# Editing a minibinder against an SCP2 domain-containing protein

The binder covered a mostly helical surface on an SCP2 domain-containing protein from Actinomycetes, where leucines and valines lay among a threonine, a histidine and several charged side chains. The 88-residue minibinder faced this patch with its third and fourth helices.

Target sequence: MAESVSELLRRSVRQLETEVPDSYRHTLDALGPLAVALSVDGERFSLSGGDRLVVTDGEPADAAVSITTSRATMLDVLDAHVALTDAVEAGAVEVRGSLEHVLRAHDTLRAYVHAATRAPSHHGLLDALRAS

Starting binder: SIVDKLIEKAEEMEPKYGDLAKKAKKKLKEMKEEGLDAEEVENSLIIFYFRDSEEEDDDEDLDIIFEFFLELADFLEELIEKEKKKKQ

A model of the two together, with the target as the first chain:
């Protein structure tokens, strides 16, 4: 059985905290009090902060931002076949939330990507996503 | 209208944000011509934010873009809250 996206995200978060703790802290600070709901191919989970980044199963009742996408779209963006902005504009990455909350979520995504590119385990996670 | 007030806000922001505010004002006028409602305008501003951010690599420029759109977002939230109170 291929590893689910929520399991990959949990593993990614743990690896960032271990391998790039300063960059992990920056990502946590960027997220602040925001809870982001995620749906990937129908699997629902969320990312929230506090003392540490926490991935929770299921759709939170009061998430400030919700993002709906697919593994295929995630891979297209990661492989640079599609720009993230084009995917959002086309609805392949559906973003719901106020402008303010989306701004904060995007800032968190930038911080997360910077942390992930510095982590030695980064491409192993990408390989796991592709194997699904 | 909410769009008219956003256009006025963008004009007020021109001294601080320069061309970014001018581009936003142009986009808001296009949205007004299209007759977009507040939710559609907010969604269009989200796309506009992604486009501007995608074109910049410099953290200082990205921070300026973030600050500009956050000011617009705060103002828009105030306008939306005023409209909700009028309907209650």
């Amino acid at each position: 059985m291929a590893e689910s996206v929520s399991e990959l995200l949990r593993r990614s978060v743990r690896q960032l905290e271990t391998e790039v703790p300063d960059s992990y802290r920056h990502t946590l600070d960027a997220l602040g009090p925001l809870a982001v709901a995620l749906s990937v191919d129908g699997e629902r989970f969320s990312l929230s902060g506090g003392d540490r980044l926490v991935v929770t199963d299921g759709e939170p009742a009061d998430a400030a931002v919700s993002i709906t996408t697919s593994r295929a779209t995630m891979l297209d963006v990661l492989d640079a076949h599609v720009a993230l902005t084009d995917a959002v504009e086309a609805g392949a990455v559906e973003v719901r939330g106020s402008l303010e909350h989306v701004l904060r979520a995007h800032d968190t995504l930038r911080a997360y990507v910077h942390a992930a590119t510095r982590a030695p385990s980064h491409h192993g996670l990408l390989d796991a996503l592709r194997a699904s | 209208s909410i769009v008219d007030k956003l256009i006025e806000k963008a004009e007020e922001m021109e001294p601080k944000y320069g061309d970014l505010a001018k581009k936003a004002k142009k986009k808001l006028k296009e949205m007004k011509e299209e007759g977009l409602d507040a939710e559609e305008v907010e969604n269009s501003l989200i796309i506009f934010y992604f486009r501007d951010s995608e074109e910049e690599d410099d953290d200082e420029d990205l921070d300026i873009i973030f600050e500009f759109f956050l000011e617009l977002a705060d103002f828009l939230e105030e306008l939306i809250e005023k409209e909700k109170k009028k309907k209650q």

All structures and changes in binding came from a model's assessment of predicted interfaces, with nothing measured. Each round was built on, and compared with, the parent sequence, meaning the best design up to that point.

## Round 1: E42→D + I47→A + F69→Y

Predicted affinity decreased with these edits. On helix 3, I47 had rested against target V88 and E89, and the much smaller alanine made no lasting contact. D42 kept the hydrogen bond to the target's L99 backbone, and Y69 on helix 4 still met target L103. Lost packing at position 47 seemed the likeliest cause, though it was not isolated.

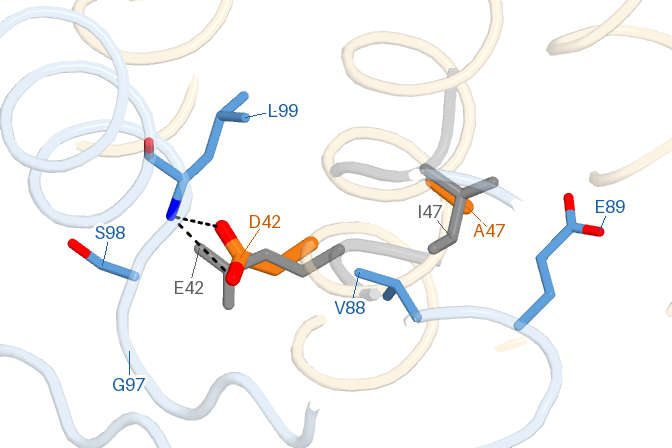
E42→D and I47→A near target V88, E89, S98 and L99, with old side chains gray, new ones orange and target residues blue. In every panel, a dashed line is a polar contact in that particular model; the text goes by what most predictions agree on, which may be fewer bonds.

## Round 2: E42→R + E54→Q + F66→L

This variant came out behind in the prediction. R42 stayed beside target S98 and L99 but lost the backbone hydrogen bond, plausibly because an arginine side chain cannot accept one. Q54 still bonded to target T85, while L66 on helix 4 offered target L103 and D107 a smaller surface than phenylalanine had.

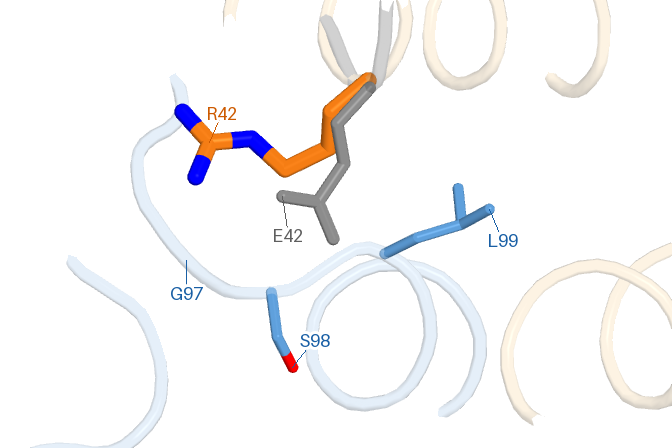
E42→R beside target G97, S98 and L99.

## Round 3: L45→M + F50→Y + F69→Y

The modelled interaction got much weaker. On helix 3, M45 lost the leucine's contact with target L99, and binder E42 and I46 also loosened their hold there. Y50 hydrogen-bonded to target H106 but left V102. Accommodating its hydroxyl may have pulled the helix away from the hydrophobic surface.

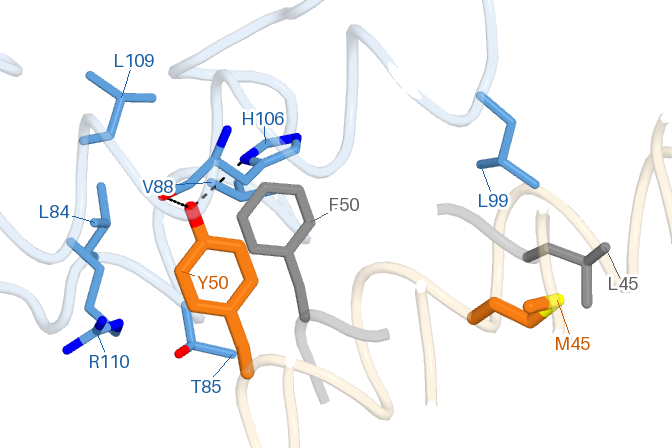
F50→Y and L45→M with target L84, T85, V88, L99 and H106.

## Round 4: F50→Y + L62→F + F66→I

By the score, this combination was far inferior. Y50 lost the backbone hydrogen bond that F50 had made to target T85, and binder E54 lost its bond to T85 too. On helix 4, F62 still lay against target R110, but I66 no longer reached target L103. Either the more polar ring at 50 or the reduced bulk at 66 could have contributed.

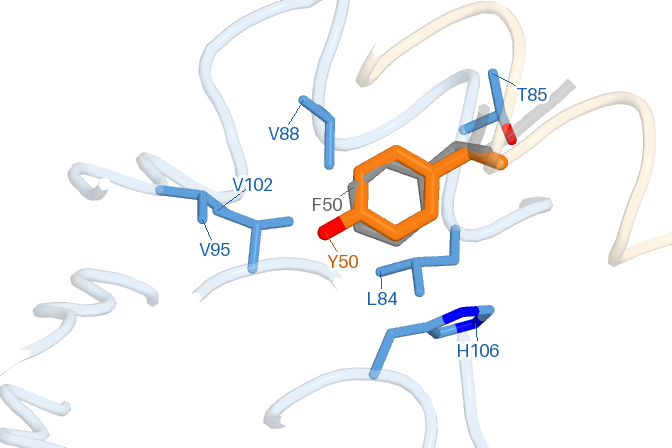
F50→Y among target L84, T85, V102 and H106.

## Round 5: E42→H + L45→I + Y49→S

The model judged this design much less likely to bind. In the parent sequence, E42 and L45 had held target L99, while Y49 covered target L103 and hydrogen-bonded to H106. Serine would remove that broad aromatic surface, but the complex was too uncertain for new contacts to be read.

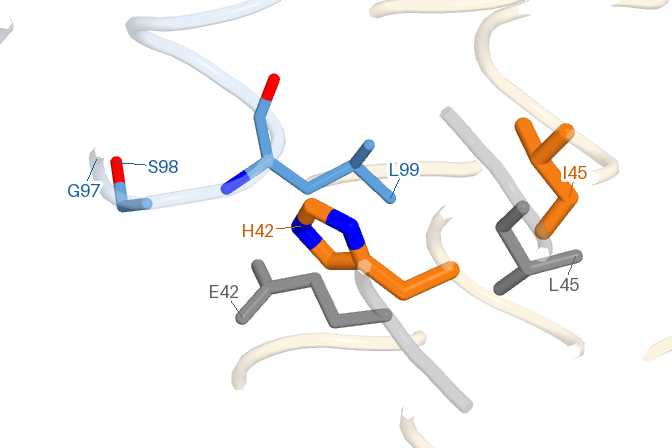
E42→H and L45→I near target G97, S98 and L99.

## Round 6: I46→V + E54→N + D59→E

Predicted affinity fell sharply. V46 retained contact with target L99 and V102, and E59 on helix 4 gained a salt bridge to target R110. However, N54 touched target T85 without the former hydrogen bond. That loss, or the smaller side chain at 46, may have outweighed the new charge pair.

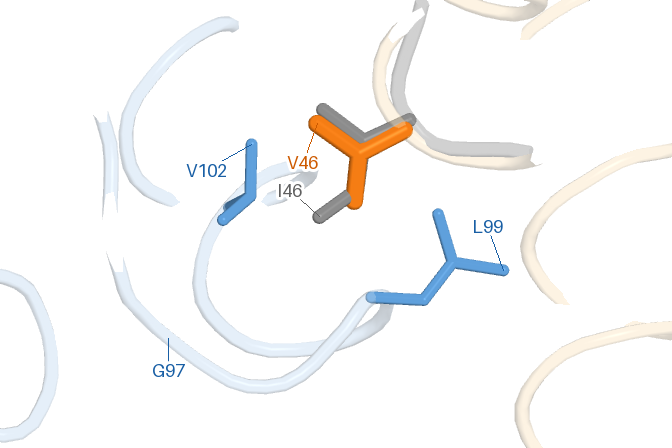
I46→V with target G97, L99 and V102.

## Round 7: I46→R + E54→T + D63→E

These edits came out far behind in the prediction, and the binder could not be placed reliably. I46 had sat against target L99 and V102, a nonpolar spot where burying arginine's charge would be costly. The shorter T54 might also have fallen short of target T85, whereas D63 had only grazed target R110.

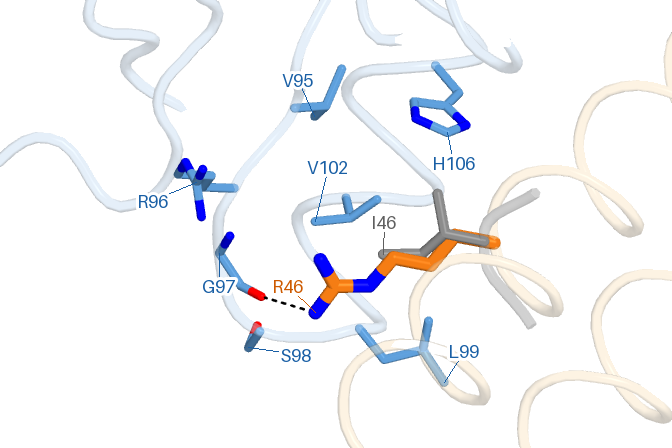
I46→R near target V95, L99, V102 and H106.

## Round 8: I46→T + S53→N + A73→E

The result was much inferior by the score, again without a trustworthy arrangement. T46 would bring a hydroxyl to target L99 and V102. Binder A73, on helix 4, had fitted against target L99 and E100, so glutamate there risked both crowding and repulsion. S53 had hardly reached target H106.

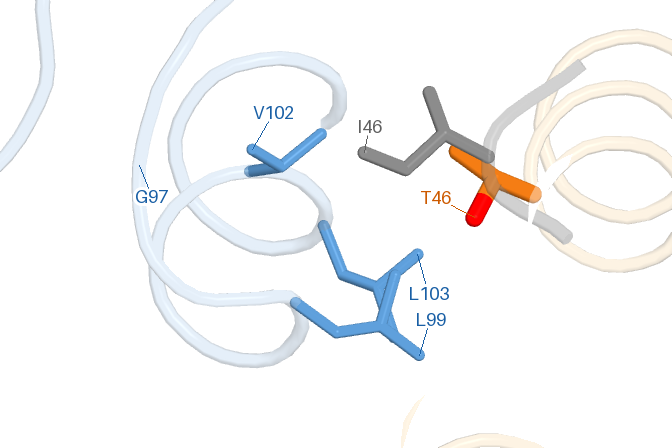
I46→T beside target L99, V102 and L103.

## Round 9: Y49→W + D59→E + F66→M

Here the modelled interaction got weaker. W49 preserved tyrosine's contacts with target L103 and H106, including the hydrogen bond, as another polar aromatic could. E59 found no stable partner. M66 traded target L103 for R104, so thinner coverage of that leucine was one possible explanation.

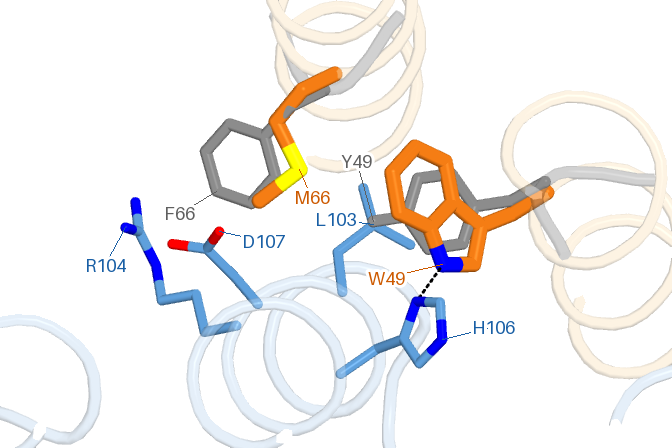
F66→M and Y49→W with target L103, R104, H106 and D107.

## Round 10: A38→S + R51→K + L70→K

Binding became far less likely, by the model. L70 on helix 4 had leaned on target E100 and L103, which the charged K70 only skimmed. K51 kept the salt bridge to target E89 but not D86, and binder F50 and E54 lost their hydrogen bonds to target T85. Position 38 stayed off the interface. Both packing and polar losses probably mattered.

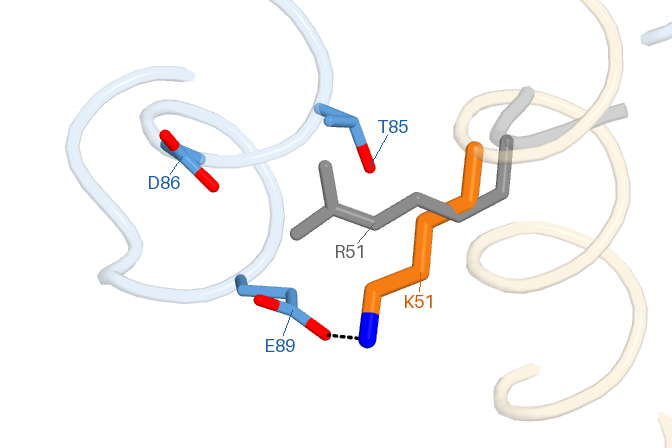
R51→K beside target T85, D86 and E89.

## Round 11: I47→R + R51→N + D63→Y

This set was inferior by the score. R47 gave up isoleucine's packing against target V88 and scarcely met E89, despite their opposite charges. N51 exchanged its salt bridges for a hydrogen bond to target T85, while binder F50 and E54 lost their bonds to it. Y63 made no persistent contact, so little seemed to offset the losses.

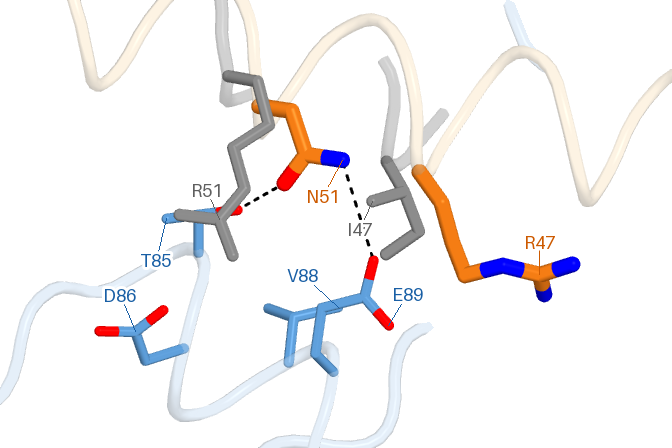
R51→N and I47→R with target T85, D86, V88 and E89.

## Round 12: I47→L + R51→K + L70→M

Predicted affinity increased, and this design became the parent sequence. L47 maintained contact with target V88 and E89. M70, flexible and nonpolar, kept target E100 and L103 and also reached R104. K51 lost the salt bridges but took over from F50 the backbone hydrogen bond to target T85, and binder E54 settled against target A83 and L84.

R51→K had also appeared in round 10, suggesting that the accompanying edits made the difference, although none was tested alone.

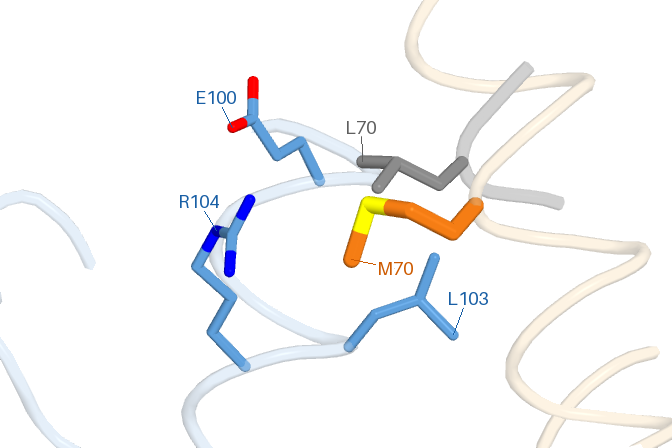
L70→M beside target E100, L103 and R104.

## Round 13: F50→Y + E54→D + L62→E

Against the new parent sequence, the modelled interaction got far weaker. Y50 lost target L84 and V102. D54 lost its bonds to the target backbone and sat near the like-charged target D86, while binder L47 came away from target V88 and E89. A salt bridge from E62 to target R110 did not compensate. Tyrosine at 50 had again accompanied a large predicted loss, hinting that its hydroxyl fitted poorly.

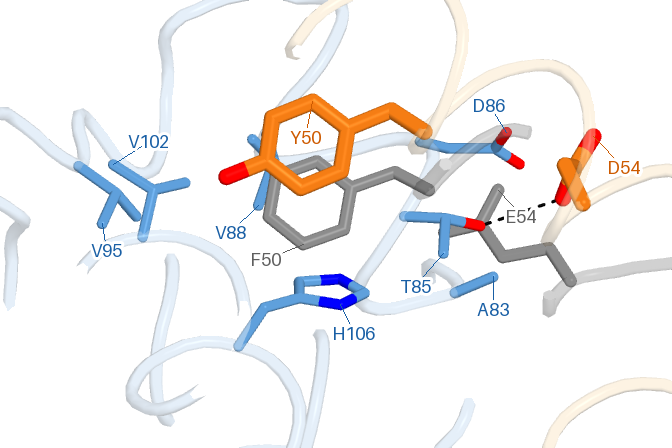
F50→Y and E54→D among target T85, D86, V88, V102 and H106.

## Round 14: D52→L + S53→T + E54→D

This variant came out ahead in the prediction, and its edits were carried forward. With an extra methyl group, T53 rested against target H106, which serine had only brushed. D54 kept glutamate's hydrogen bonds to target T85 and the L84 and T85 backbone. L52 remained outside the interface, and binder F50 gained contact with target T85 and V95.

Closer packing along helix 3 was a plausible reason. The contrast with round 13 suggested that the fit of D54 depended on its neighbours.

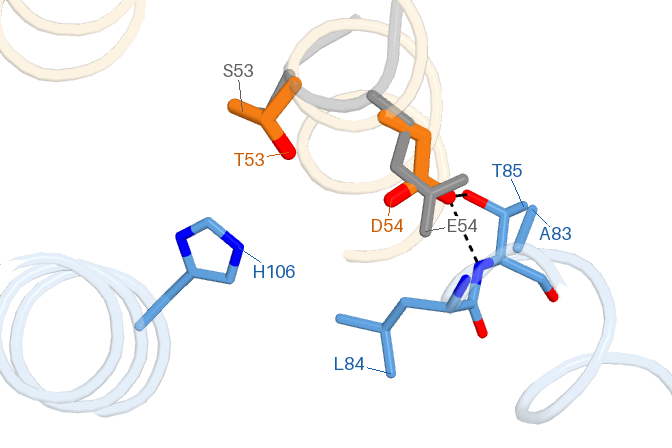
E54→D and S53→T with target A83, L84, T85 and H106.

## Round 15: L62→D + A73→L + D74→K

A large decrease in predicted affinity followed. D62 formed a salt bridge with target R110, and K74 removed a like-charge pairing with target E100 without gaining a partner. L73, however, made only glancing contact where alanine had nestled against target L99 and E100. Its bulk may have wedged this end open, since binder E42 and L45 also lost interactions with L99.

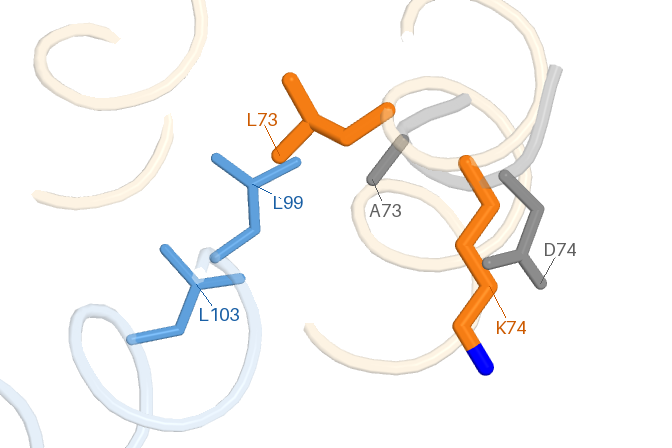
A73→L and D74→K near target L99 and L103, with the old binder laid onto the new pose.

## Round 16: I46→Q + Y49→K + L62→Y

By the model, this design was much less likely to bind, and its placement was unresolved. I46 and Y49 had covered target L99, V102 and L103, while L62 lay along target R110. Polar glutamine and charged lysine were presumably poor partners for that hydrophobic stretch.

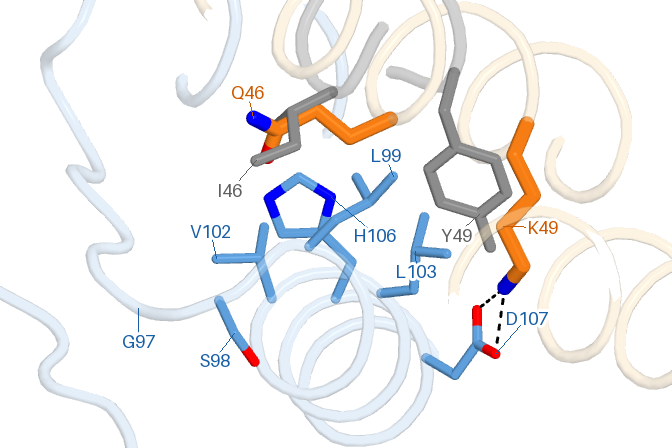
I46→Q and Y49→K with target L99, V102, L103 and H106.

## Round 17: L47→K + Y49→I + D63→E

The prediction put this variant far behind, with no dependable geometry. K47 would set a charge beside target V88, and I49 could not supply tyrosine's ring or its hydrogen bond to target H106. D63 formed a salt bridge with target R110 in the parent sequence, but whether E63 kept it was unknown.

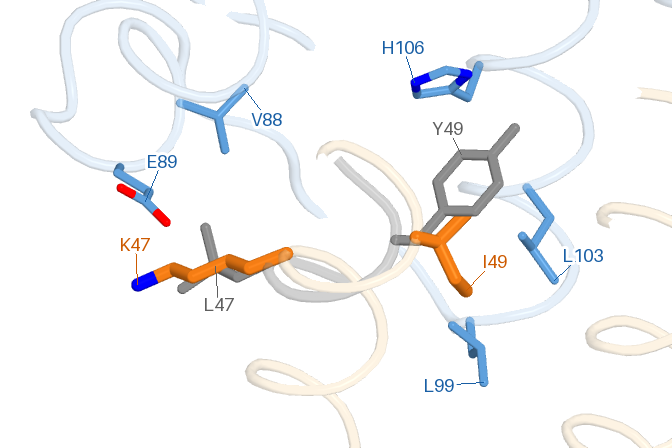
L47→K and Y49→I near target V88, E89, L103 and H106.

## Round 18: L45→Q + F50→I + A73→F

These edits proved greatly inferior by the score, and the binder shifted on the target. Q45 still touched target L99, but I50 lost the ring's reach to target L84, V95 and V102. F73 made no stable contact, and binder E42 detached from target S98 and L99. Too little bulk at 50 or too much at 73 could have driven the shift.

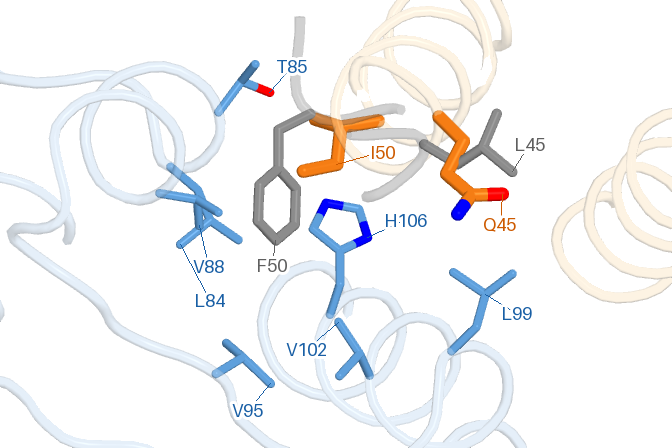
F50→I and L45→Q among target L84, V88, V95, L99 and V102.

## Round 19: I46→V + L47→N + K51→I

The modelled interaction weakened greatly. V46 still met target L99 and V102, but polar N47 largely withdrew from target V88 and E89, and I51 lost the backbone hydrogen bond to target T85. Binder F50 and D54 lost target V88 and L84, respectively, suggesting that the loosening spread along helix 3.

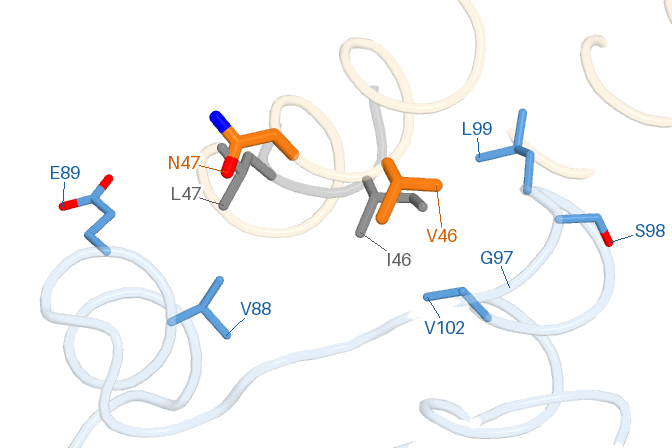
I46→V and L47→N with target V88, E89, L99 and V102.

## The final design: I47→L + R51→K + D52→L + S53→T + E54→D + L70→M

The best design came from round 14 and included the edits of round 12. It came out far ahead of the starting binder in the prediction, with a confidently modelled interface.

Final binder: SIVDKLIEKAEEMEPKYGDLAKKAKKKLKEMKEEGLDAEEVENSLILFYFKLTDEEDDDEDLDIIFEFFMELADFLEELIEKEKKKKQ

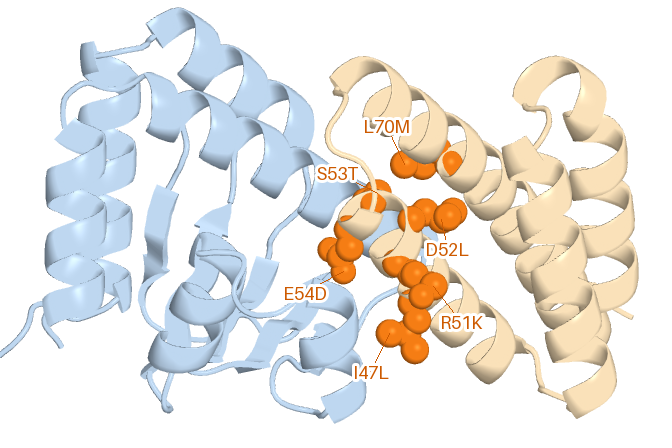
The whole final complex, with the target pale blue, the binder pale orange and side chains that differ from the start as orange spheres.

## What this target wants from a binder

The predictions favored a nonpolar centre on helix 3: phenylalanine at 50 among target L84, V88, V95 and V102, isoleucine at 46 and leucine at 45 against target L99, and leucine at 47 against target V88. Target H106 was best served by a hydrogen-bonding aromatic at 49, with threonine at 53 alongside. On helix 4, the preferred design covered target L103 with F66, F69 and M70 and kept a small alanine at 73.

At the ends of the patch, the predictions favored acidic side chains at 42 and 54, accepting hydrogen bonds from the target backbone at L99 and at L84 and T85. Binder D59 and D63 paired with target R110, but edits that placed a new salt bridge there never rescued a variant.

Because edits came in groups, these preferences remain inferences. The predictions argued against polar or charged residues at 46, 47 and 70, removing the ring at 49 or 66, tyrosine or isoleucine at 50, and larger side chains at 73.